# Side-chain replacements in an antibody Fv against a Geovibrionaceae lytic transglycosylase

Target, a lytic transglycosylase catalytic sequence from Geovibrionaceae: MYHLAKHIVLVAGLGLVTSSDEEIDRLVLNASQKYGADPKLIHIMINVESKGRQFAISRTGAMGLMQVMPTTFFDIADGDPFLAEDNIDAGVRYFTTQYRRFKRIDLALAAYNAGPQRVKDGKVPDFGETRHYIKRIMDVYVNTD

Starting Fv, numbered sequentially along each chain: VH: QVQLQESGPGLVKPSETLSLTCTVSGFSIKYNFWHWVRQAPGKGLEWLGVIYDDGDTDYNTPFTSRLTISVDTSKNQFSLKLSSVTAADTAVYYCARLIFLPLAHWGQGTLVTVSS VL: EIVLTQSPDFQSVTPKEKVTITCRASQSVSYNLHWYQQKPDQSPKLLIKHALILDSGIPSRFSGSGSGTDFTLTINSLEAEDAATYYCQQSLSDPLTFGQGTKLEIK

Co-folded model of the target and the binder:
């Protein structure tokens, strides 16, 4: 493991540090308290968005733990979208902005996934991917365990 | 740990302005939505209004001409002013913070009595 | 404005019994319905959020059900400490509104 440890130190020197599960829990709690979100829901979103993969990049360019698009991230944040703290802060801020706008969790999730312009007339857009995204998150979220 | 504490005069004369301050501790007031709710003695809960993180406000319809909610980020406080009060405005006043729009953090409440 | 009507207004119950409180909305609020407990001389405490979800630290004897216009708070095996007034609250539409309250007394 010496070579892996040496590689991890080099990545850390470039600002690409892998956060522990315990640090991600703390970061989610901090951002949730900062923006008024439920940390249970945010953890579920992280799992659905990236499966906890801090360096994930989607085909369309969504970045990091919460899969924040570049235009969204750099509109609302100064930082590194692949640092867990900066990505979670931006993602939680963006989500709670949608929740304030639409007043419903399902509409806020739709706006997060598909863009707020796609949420019209108080309705989840008729996109299979977006409806599946909402269902995956809400099925877990409403389970009391 | 988020804590909210109301402060202000407990007695206000009719026709004057009721003024309350909520001090927030353990948490920055920025990027959050801050509410006022009241409860007349022996009665239920009545939502008064909210101030959003961008400074916009939304007031319950009966109060739109009399109510002002404001924020002072330097003191980590937000406040309520209710003008032209009558005995009907006698209530316990609560400040509260929103978590996904349900009011999840409440102050202890402060009784304000409107009497000459 | 969305009016929330609770039933019953008042109920006297024996410990260990199951208690059901209902809330009916004048129009659909989807899952944007929340339940609070208020004990005498205390501020309200959130119990159930989004109709179904227990808030952190709330005992599992509390549960919520329903969507749209008809909602239920259930207390399985009531404890003496559950003597309080219970309120539903909707968050779909401004103004935010509360039900009139249901007072529970324990025998």
């Amino acid at each position: 493991m010496y070579h892996l440890a040496k590689h991890i130190v080099l990545v850390a020197g470039l600002g690409l540090v892998t956060s522990s599960d315990e640090e991600i829990d703390r970061l989610v709690l901090n951002a949730s308290q900062k923006y008024g979100a439920d940390p249970k829901l945010i953890h579920i979103m992280i799992n659905v968005e990236s499966k906890g993969r801090q360096f994930a990049i989607s085909r369309t360019g969504a970045m990091g733990l919460m899969q924040v698009m570049p235009t969204t991230f750099f509109d609302i944040a100064d930082g590194d979208p692949f640092l867990a703290e900066d990505n979670i802060d931006a993602g939680v801020r963006y989500f709670t902005t949608q929740y304030r706008r639409f007043k419903r969790i399902d509409l806020a999730l739709a706006a997060y996934n598909a863009g707020p312009q796609r949420v019209k007339d108080g309705k989840v857009p008729d996109f299979g991917e977006t409806r599946h995204y909402i269902k995956r998150i809400m099925d877990v979220y409403v389970n009391t365990d | 740990q988020v804590q909210l504490q109301e402060s202000g005069p407990g007695l206000v004369k009719p026709s004057e302005t009721l003024s309350l301050t909520c001090t927030v501790s353990g948490f920055s007031i920025k990027y959050n939505f801050w509410h006022w709710v009241r409860q007349a003695p022996g009665k239920g809960l009545e939502w008064l209004g909210v101030i959003y993180d961008d400074g916009d406000t939304d007031y319950n319809t009966p109060f739109t001409s009399r109510l002002t909610i404001s924020v002072d980020t330097s003191k980590n406080q937000f406040s309520l002013k209710l003008s032209s009060v009558t005995a009907a405005d006698t209530a316990v006043y609560y400040c509260a913070r929103l978590i996904f729009l349900p009011l999840a953090h409440w102050g202890q409440g402060t009784l304000v009595t409107v009497s000459s | 404005e969305i009016v929330l009507t609770q039933s019953p207004d008042f109920q006297s119950v024996t410990p260990k019994e199951k208690v059901t409180i209902t809330c009916r909305a004048s129009q659909s609020v989807s899952y944007n319905l929340h339940w609070y407990q208020q004990k005498p001389d205390q501020s309200p405490k959130l119990l159930i959020k989004h109709a179904l979800i227990l808030d952190s630290g709330i005992p599992s004897r509390f549960s919520g059900s329903g969507s749209g216009t008809d909602f239920t708070l259930t207390i399985n095996s009531l404890e003496a400490e559950d003597a309080a007034t219970y309120y539903c609250q909707q968050s779909l539409s401004d103004p935010l509104t509360f039900g009139q309250g249901t007072k529970l007394e324990i025998k």

All structures and binding effects described here were computed rather than measured.

## Heavy-chain Y31D

Swapped into the starting design, heavy-chain Y31D was predicted to impair binding severely. Tyr31, in CDR-H1, had rested against target Lys34 and Tyr35, whereas the variant could not be placed reliably. Aspartate might in principle pair with the lysine, but it probably could not replace the broad surface of the ring. The starting design remained the current lead.

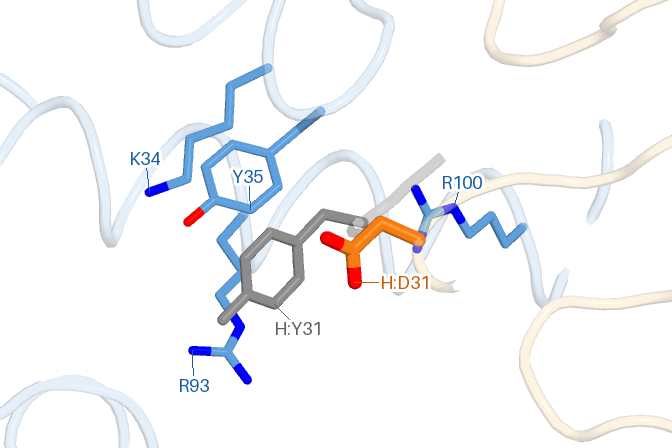
Heavy-chain Y31D, with the old side chain in gray, the new one in orange, and target Lys34, Tyr35, Arg93 and Arg100 in blue. Dashes in these pictures mark polar contacts in a single prediction; the text goes by what most predictions agree on, which may be fewer bonds.

## Heavy-chain Y52E and L98E

Together, heavy-chain Y52E and L98E strongly disfavored binding in the prediction. Tyr52, in CDR-H2, had only grazed target Lys103, and Leu98, in CDR-H3, had made no persistent target contact. No dependable binding mode emerged. Two new charges may have disturbed the packing of the loops, but the effect of L98E was not isolated.

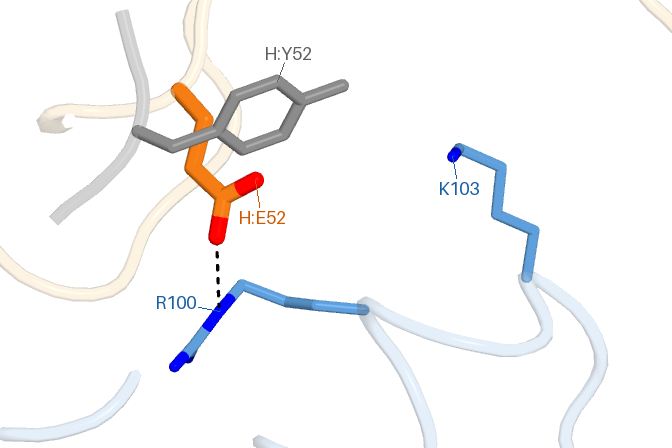
Heavy-chain Y52E beside target Arg100 and Lys103.

## Heavy-chain Y52M

For heavy-chain Y52M, predicted binding was sharply down. Methionine kept hydrophobic character and added no charge, yet the position of the Fv became uncertain. The marginal contact of Tyr52 with target Lys103 did not explain so large an effect; the ring may instead have braced neighboring binder residues.

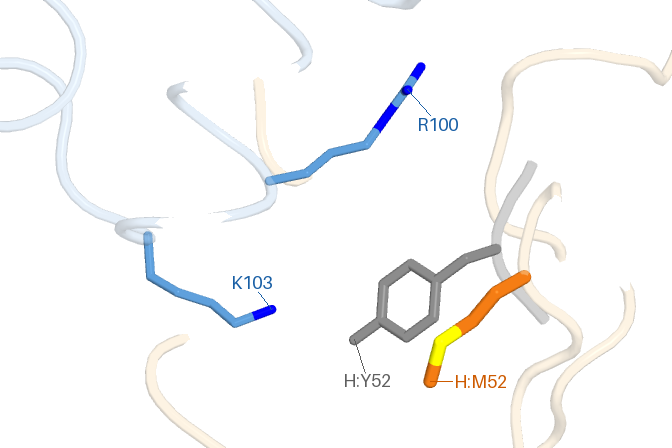
Heavy-chain Y52M with target Arg100 and Lys103.

## Heavy-chain Y52E

Grafting heavy-chain Y52E alone onto the current lead greatly loosened its modelled grip on the target. Although glutamate offered a charge complementary to nearby target Lys103, no well-defined complex resulted. As with methionine, a flexible chain seemed a poor substitute for the rigid ring of Tyr52.

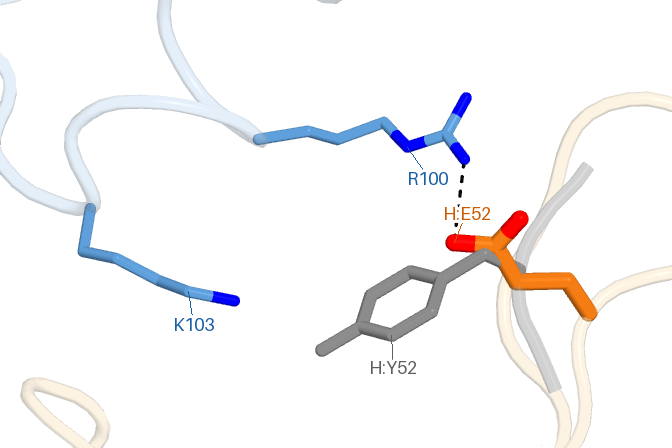
Heavy-chain Y52E near target Arg100 and Lys103.

## Light-chain H50W

Introduced into the current lead, light-chain H50W was computed to weaken binding greatly. His50, in CDR-L2, had fitted against target Tyr99 and Ile105, and no reliable contacts could be assigned to the tryptophan. Those partners could suit an aromatic group, so the larger indole may simply have exceeded the available space.

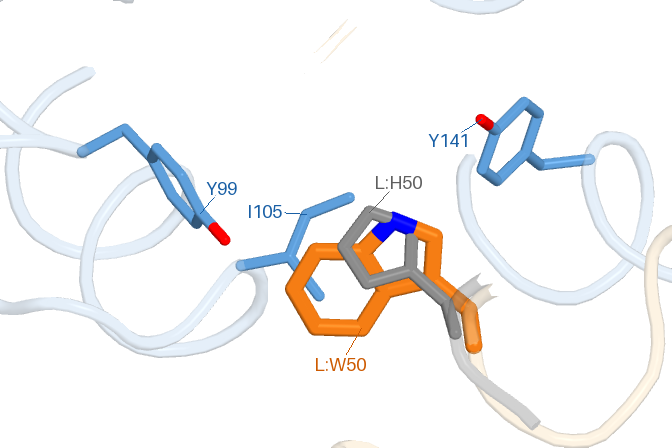
Light-chain H50W with target Tyr99, Ile105 and Tyr141.

## Heavy-chain R97H and I99D

Heavy-chain R97H and I99D, both within CDR-H3, were predicted to disfavor binding heavily. Arg97 had hydrogen-bonded to the backbone of target Gln33, while Ile99 had brushed target Gly36, Ala37 and Asp38. The variant had no convincing placement. Histidine may have been too short to keep the bond, and aspartate may have been repelled by target Asp38, but the two effects were not separated.

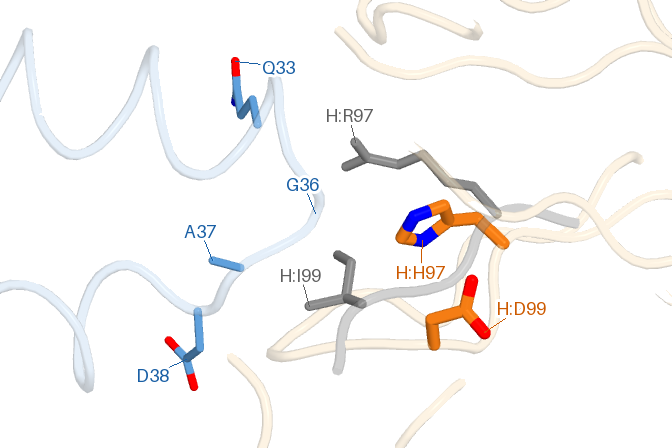
Heavy-chain R97H and I99D, laid onto the earlier design's pose, with target Gln33, Gly36, Ala37 and Asp38.

## Heavy-chain I99Q

With heavy-chain I99Q, computed binding fell steeply. The light contacts of Ile99 with target Gly36, Ala37 and Asp38 hardly accounted for this, and the new complex was too uncertain to interpret. Both polar residues tried here occurred in much poorer variants, suggesting that the branched hydrophobic side chain helped to shape CDR-H3.

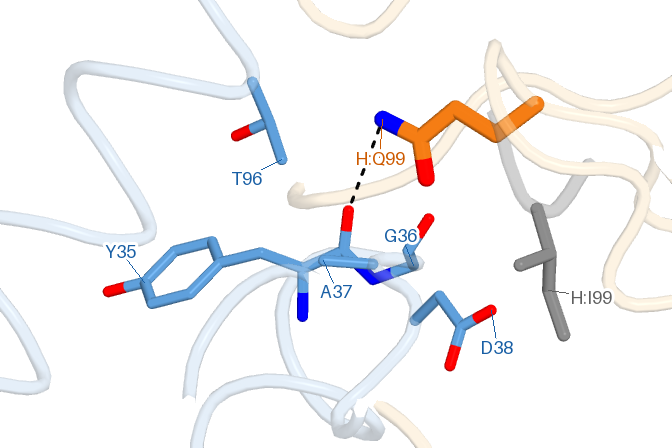
Heavy-chain I99Q with target Tyr35, Gly36, Ala37, Asp38 and Thr96.

## Heavy-chain N32L and Y52D

Adding heavy-chain N32L and Y52D to the current lead markedly weakened its predicted hold on the target. Asn32, in CDR-H1, had formed a hydrogen bond to the backbone of target Lys34, which a leucine side chain cannot do. The variant, whose orientation was unresolved, also lacked the Tyr52 ring. Because other replacements of that ring had been costly on their own, the share due to N32L remained unknown.

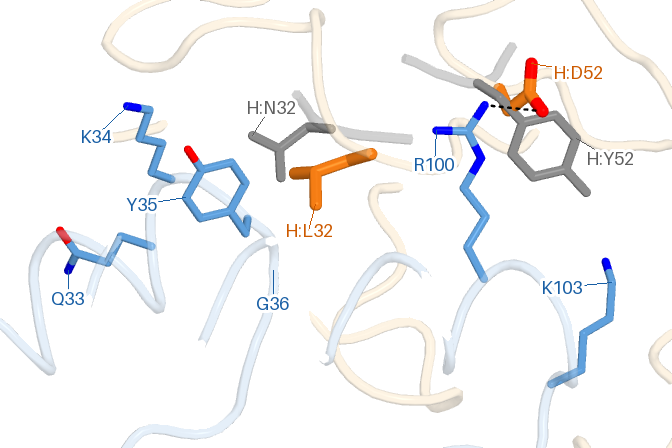
Heavy-chain N32L and Y52D with target Gln33 to Gly36, Arg100 and Lys103.

## Heavy-chain D54W

Placed in the current lead, heavy-chain D54W greatly impaired modelled binding. Asp54, in CDR-H2, had no stable target partner and the variant gave no trustworthy complex, so contacts did not explain the result. Exchanging a small acid for a bulky ring may have altered the loop or reduced its attraction to basic target residues.

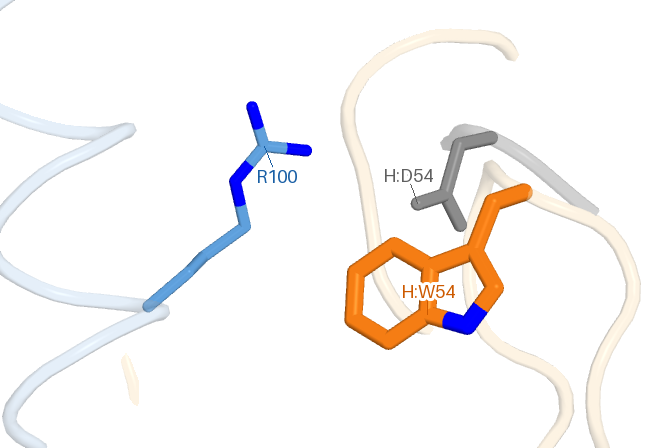
Heavy-chain D54W and target Arg100.

## Heavy-chain F27W

Heavy-chain F27W, within CDR-H1, was highly unfavorable to predicted binding. Phe27 had lain against target Gln33 and Lys34, but with tryptophan the Fv found no clear position. Aromatic character alone was evidently insufficient, perhaps because the larger ring crowded the loop. The starting design was still the current lead.

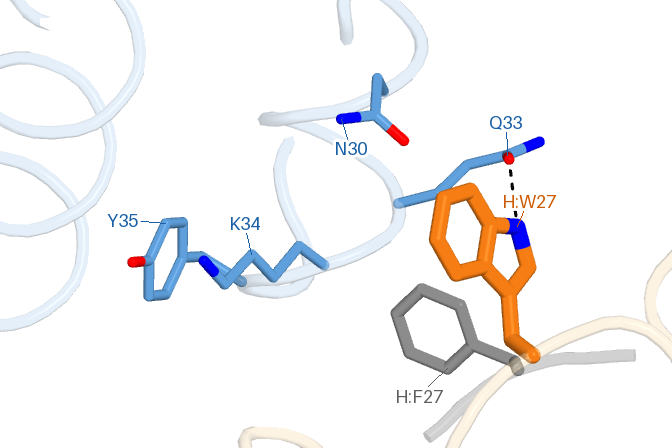
Heavy-chain F27W with target Asn30, Gln33, Lys34 and Tyr35.

## Heavy-chain F100Q

For heavy-chain F100Q, predicted binding was up. Phe100, in CDR-H3, had contacted target Ala37, Asp38, Leu41, Phe95 and Tyr99, and its backbone had hydrogen-bonded to that tyrosine. Gln100 merely skimmed target Gly36, and light-chain Ile53 lost its contact with target Val142. These losses did not explain the improvement, although removing the ring may have let the loop settle differently. The variant became the current lead.

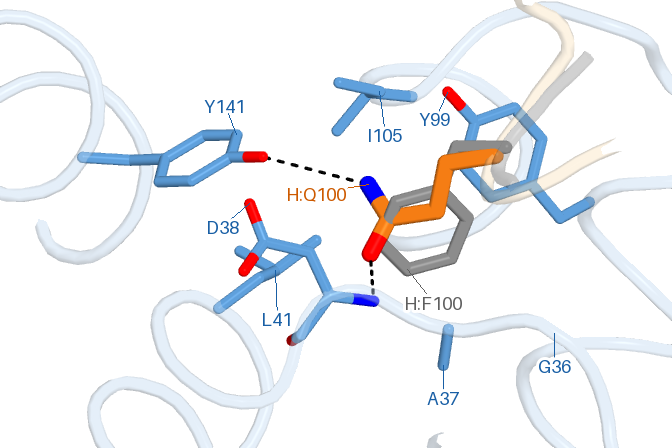
Heavy-chain F100Q with target Gly36, Ala37, Asp38, Leu41, Tyr99, Ile105 and Tyr141.

## Heavy-chain Q100D

Grafting heavy-chain Q100D onto the current lead loosened its computed grip considerably. Where Gln100 had only grazed target Gly36, Asp100 lay against target Tyr99 and bonded to it through its own backbone. Heavy-chain Phe27 also gained contact with target Lys34. The added contacts were possibly outweighed by the cost of a partly buried negative charge near target Asp38. Glutamine was retained.

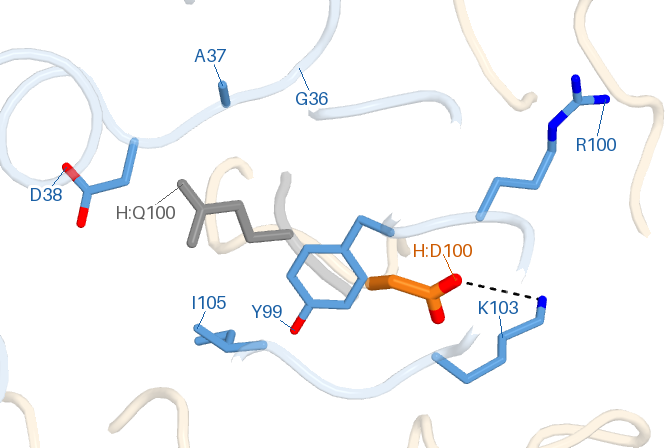
Heavy-chain Q100D with target Gly36 to Asp38, Tyr99, Arg100, Lys103 and Ile105.

## Heavy-chain Q100I and light-chain I53Q

Swapped in together, heavy-chain Q100I and light-chain I53Q were predicted to impair binding severely. Heavy-chain Gln100 had been close to target Gly36, and light-chain Ile53, in CDR-L2, had leaned on target Tyr141. Neither new side chain could be located with confidence. Loss of a polar group in CDR-H3 and of hydrophobic packing in CDR-L2 may both have contributed, and neither replacement was kept.

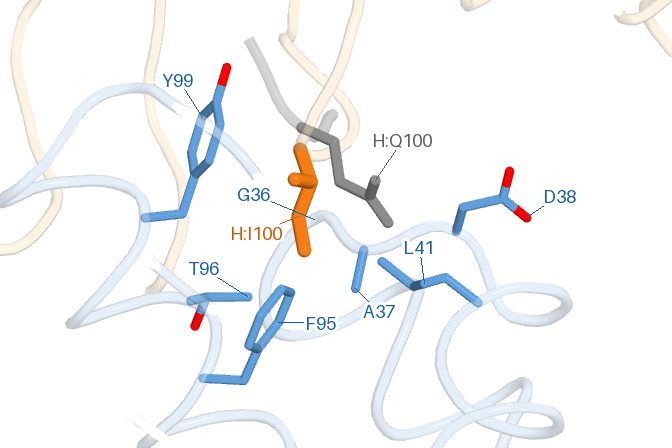
Heavy-chain Q100I with target Gly36 to Asp38, Leu41, Phe95, Thr96 and Tyr99.

## Heavy-chain A104G

Heavy-chain A104G, within CDR-H3, strongly disfavored modelled binding. Ala104 had no lasting contact with the target, and the variant's binding mode was undetermined, leaving no direct explanation. Glycine allows more backbone freedom and may have made the base of the loop less ordered.

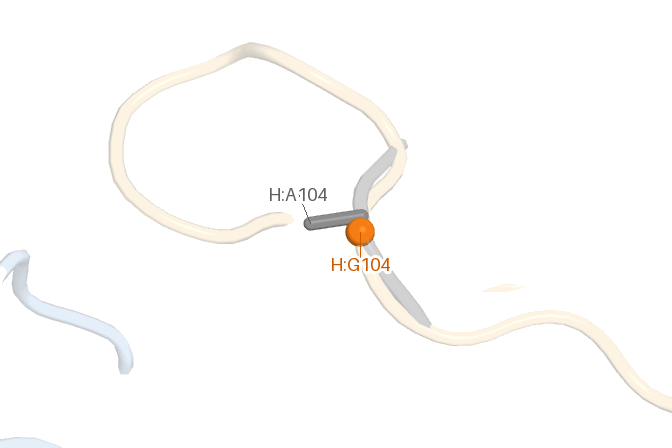
Heavy-chain A104G, with no target residue close enough to be drawn.

## Heavy-chain F33H

With heavy-chain F33H, computed binding rose. Phe33, in CDR-H1, had pressed against target Arg100, which histidine touched only lightly. Elsewhere, light-chain Ile53 regained target Val142, while light-chain His50 lost its packing against target Tyr99. A smaller, more polar ring may have better suited the surroundings of the arginine, although the contact changes were mixed. The replacement was carried forward with F100Q.

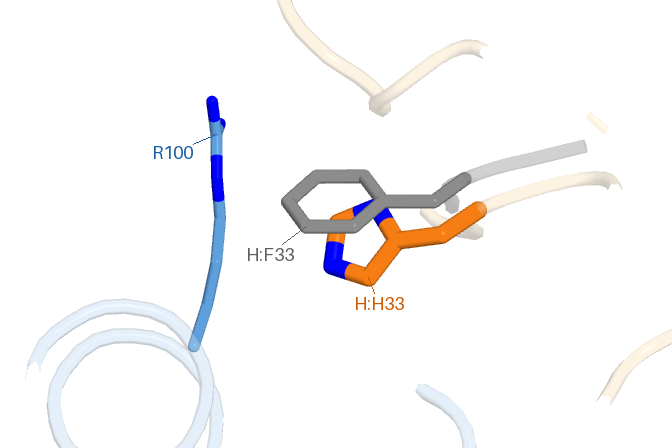
Heavy-chain F33H beside target Arg100.

## Heavy-chain D56N and light-chain I53V

Grafting heavy-chain D56N and light-chain I53V onto the current lead improved its predicted grip. In CDR-H2, Asp56 had made glancing contact with target Arg100, whereas Asn56 had no consistent partner. In CDR-L2, the smaller Val53 preserved the hydrophobic contacts of isoleucine with target Tyr141 and Val142.

Packing was gained between heavy-chain His33 and target Arg100, heavy-chain Leu101 and target Phe95, and light-chain His50 and target Tyr99. Heavy-chain Gln100 gave up the packing and backbone hydrogen bond that it had by then formed with target Tyr99. This pattern suggested a small reseating of the Fv, which could not be credited to either replacement alone. Both were carried forward.

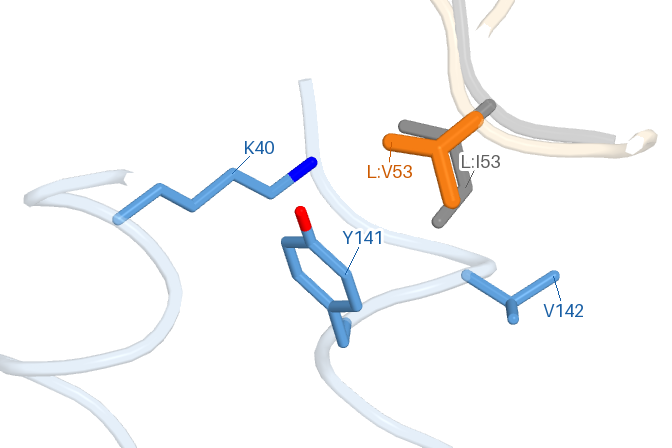
Light-chain I53V with target Lys40, Tyr141 and Val142.

## Heavy-chain Q100I

Swapped alone into the current lead, heavy-chain Q100I was predicted to impair binding. In this background, Gln100 had hydrogen-bonded to target Arg100. Isoleucine, whose side chain cannot form such a bond, made only faint contacts with target Tyr35, Gly36, Tyr99 and Arg100. Loss of the amide plausibly accounted for the decline, and glutamine was kept.

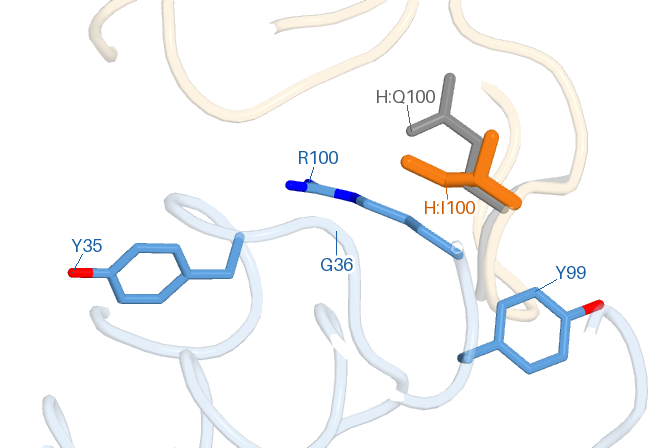
Heavy-chain Q100I with target Tyr35, Gly36, Tyr99 and Arg100.

## Heavy-chain F33H, D56N and F100Q with light-chain I53V

The best design overall combined these four replacements. Its predicted binding was far better than that of the starting Fv, and its interface was modelled with confidence.

Final Fv: VH: QVQLQESGPGLVKPSETLSLTCTVSGFSIKYNHWHWVRQAPGKGLEWLGVIYDDGNTDYNTPFTSRLTISVDTSKNQFSLKLSSVTAADTAVYYCARLIQLPLAHWGQGTLVTVSS VL: EIVLTQSPDFQSVTPKEKVTITCRASQSVSYNLHWYQQKPDQSPKLLIKHALVLDSGIPSRFSGSGSGTDFTLTINSLEAEDAATYYCQQSLSDPLTFGQGTKLEIK

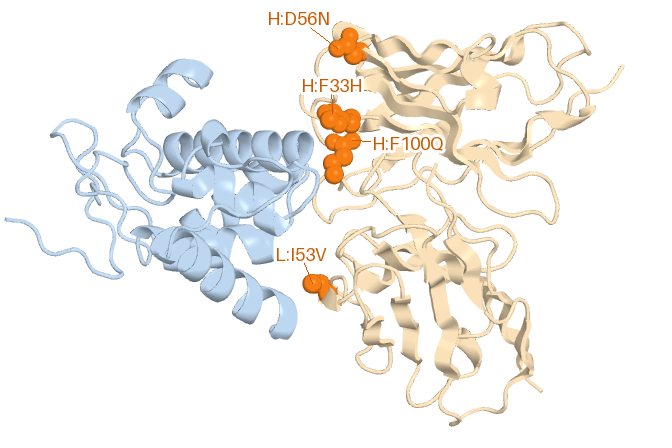
The whole final complex, with the target in pale blue, the binder in pale orange, and side chains that differ from the start as orange spheres.

## What the predictions favored against this target

The predictions favored hydrogen bonds to the target backbone alongside compact hydrophobic packing. In the final model, heavy-chain Arg97, Asn32 and the backbone of Leu101 bonded to the backbone of target Gln33, Lys34 and Gly36, respectively. The nonpolar heavy-chain stretch of Leu101, Pro102 and Leu103 covered target Gly36 to Asp38, Phe95 and Tyr99. Heavy-chain Tyr31 supplied an aromatic surface for target Lys34, Tyr35 and Arg93.

Target Arg100 was best served by a polar cluster on the heavy chain: a salt bridge from Asp53, the small ring of His33, and hydrogen bonds from Gln100 and the backbone of Tyr31. At heavy-chain position 100, the neutral amide was preferred to phenylalanine, isoleucine and aspartate.

On the light chain, Lys49 paired with target Asp38, and the modest ring of His50 met target Tyr99 and Ile105. Aliphatic light-chain Leu52 and Val53 covered the patch formed by target Tyr141 and Val142. Light-chain Asn32 bonded to the backbone of target Lys103, and light-chain Leu92 rested against target Arg104. Several of these positions were never varied, so their roles rested on the modelled contacts alone.

The predictions argued against tryptophan at heavy-chain positions 27 and 54 or light-chain position 50, and against acidic residues at heavy-chain positions 31, 52 and 100, despite the basic target residues nearby. They also favored retaining heavy-chain Tyr52, Asp54, Ile99 and Ala104, which made little or no contact with the target but may have held the binding loops in shape.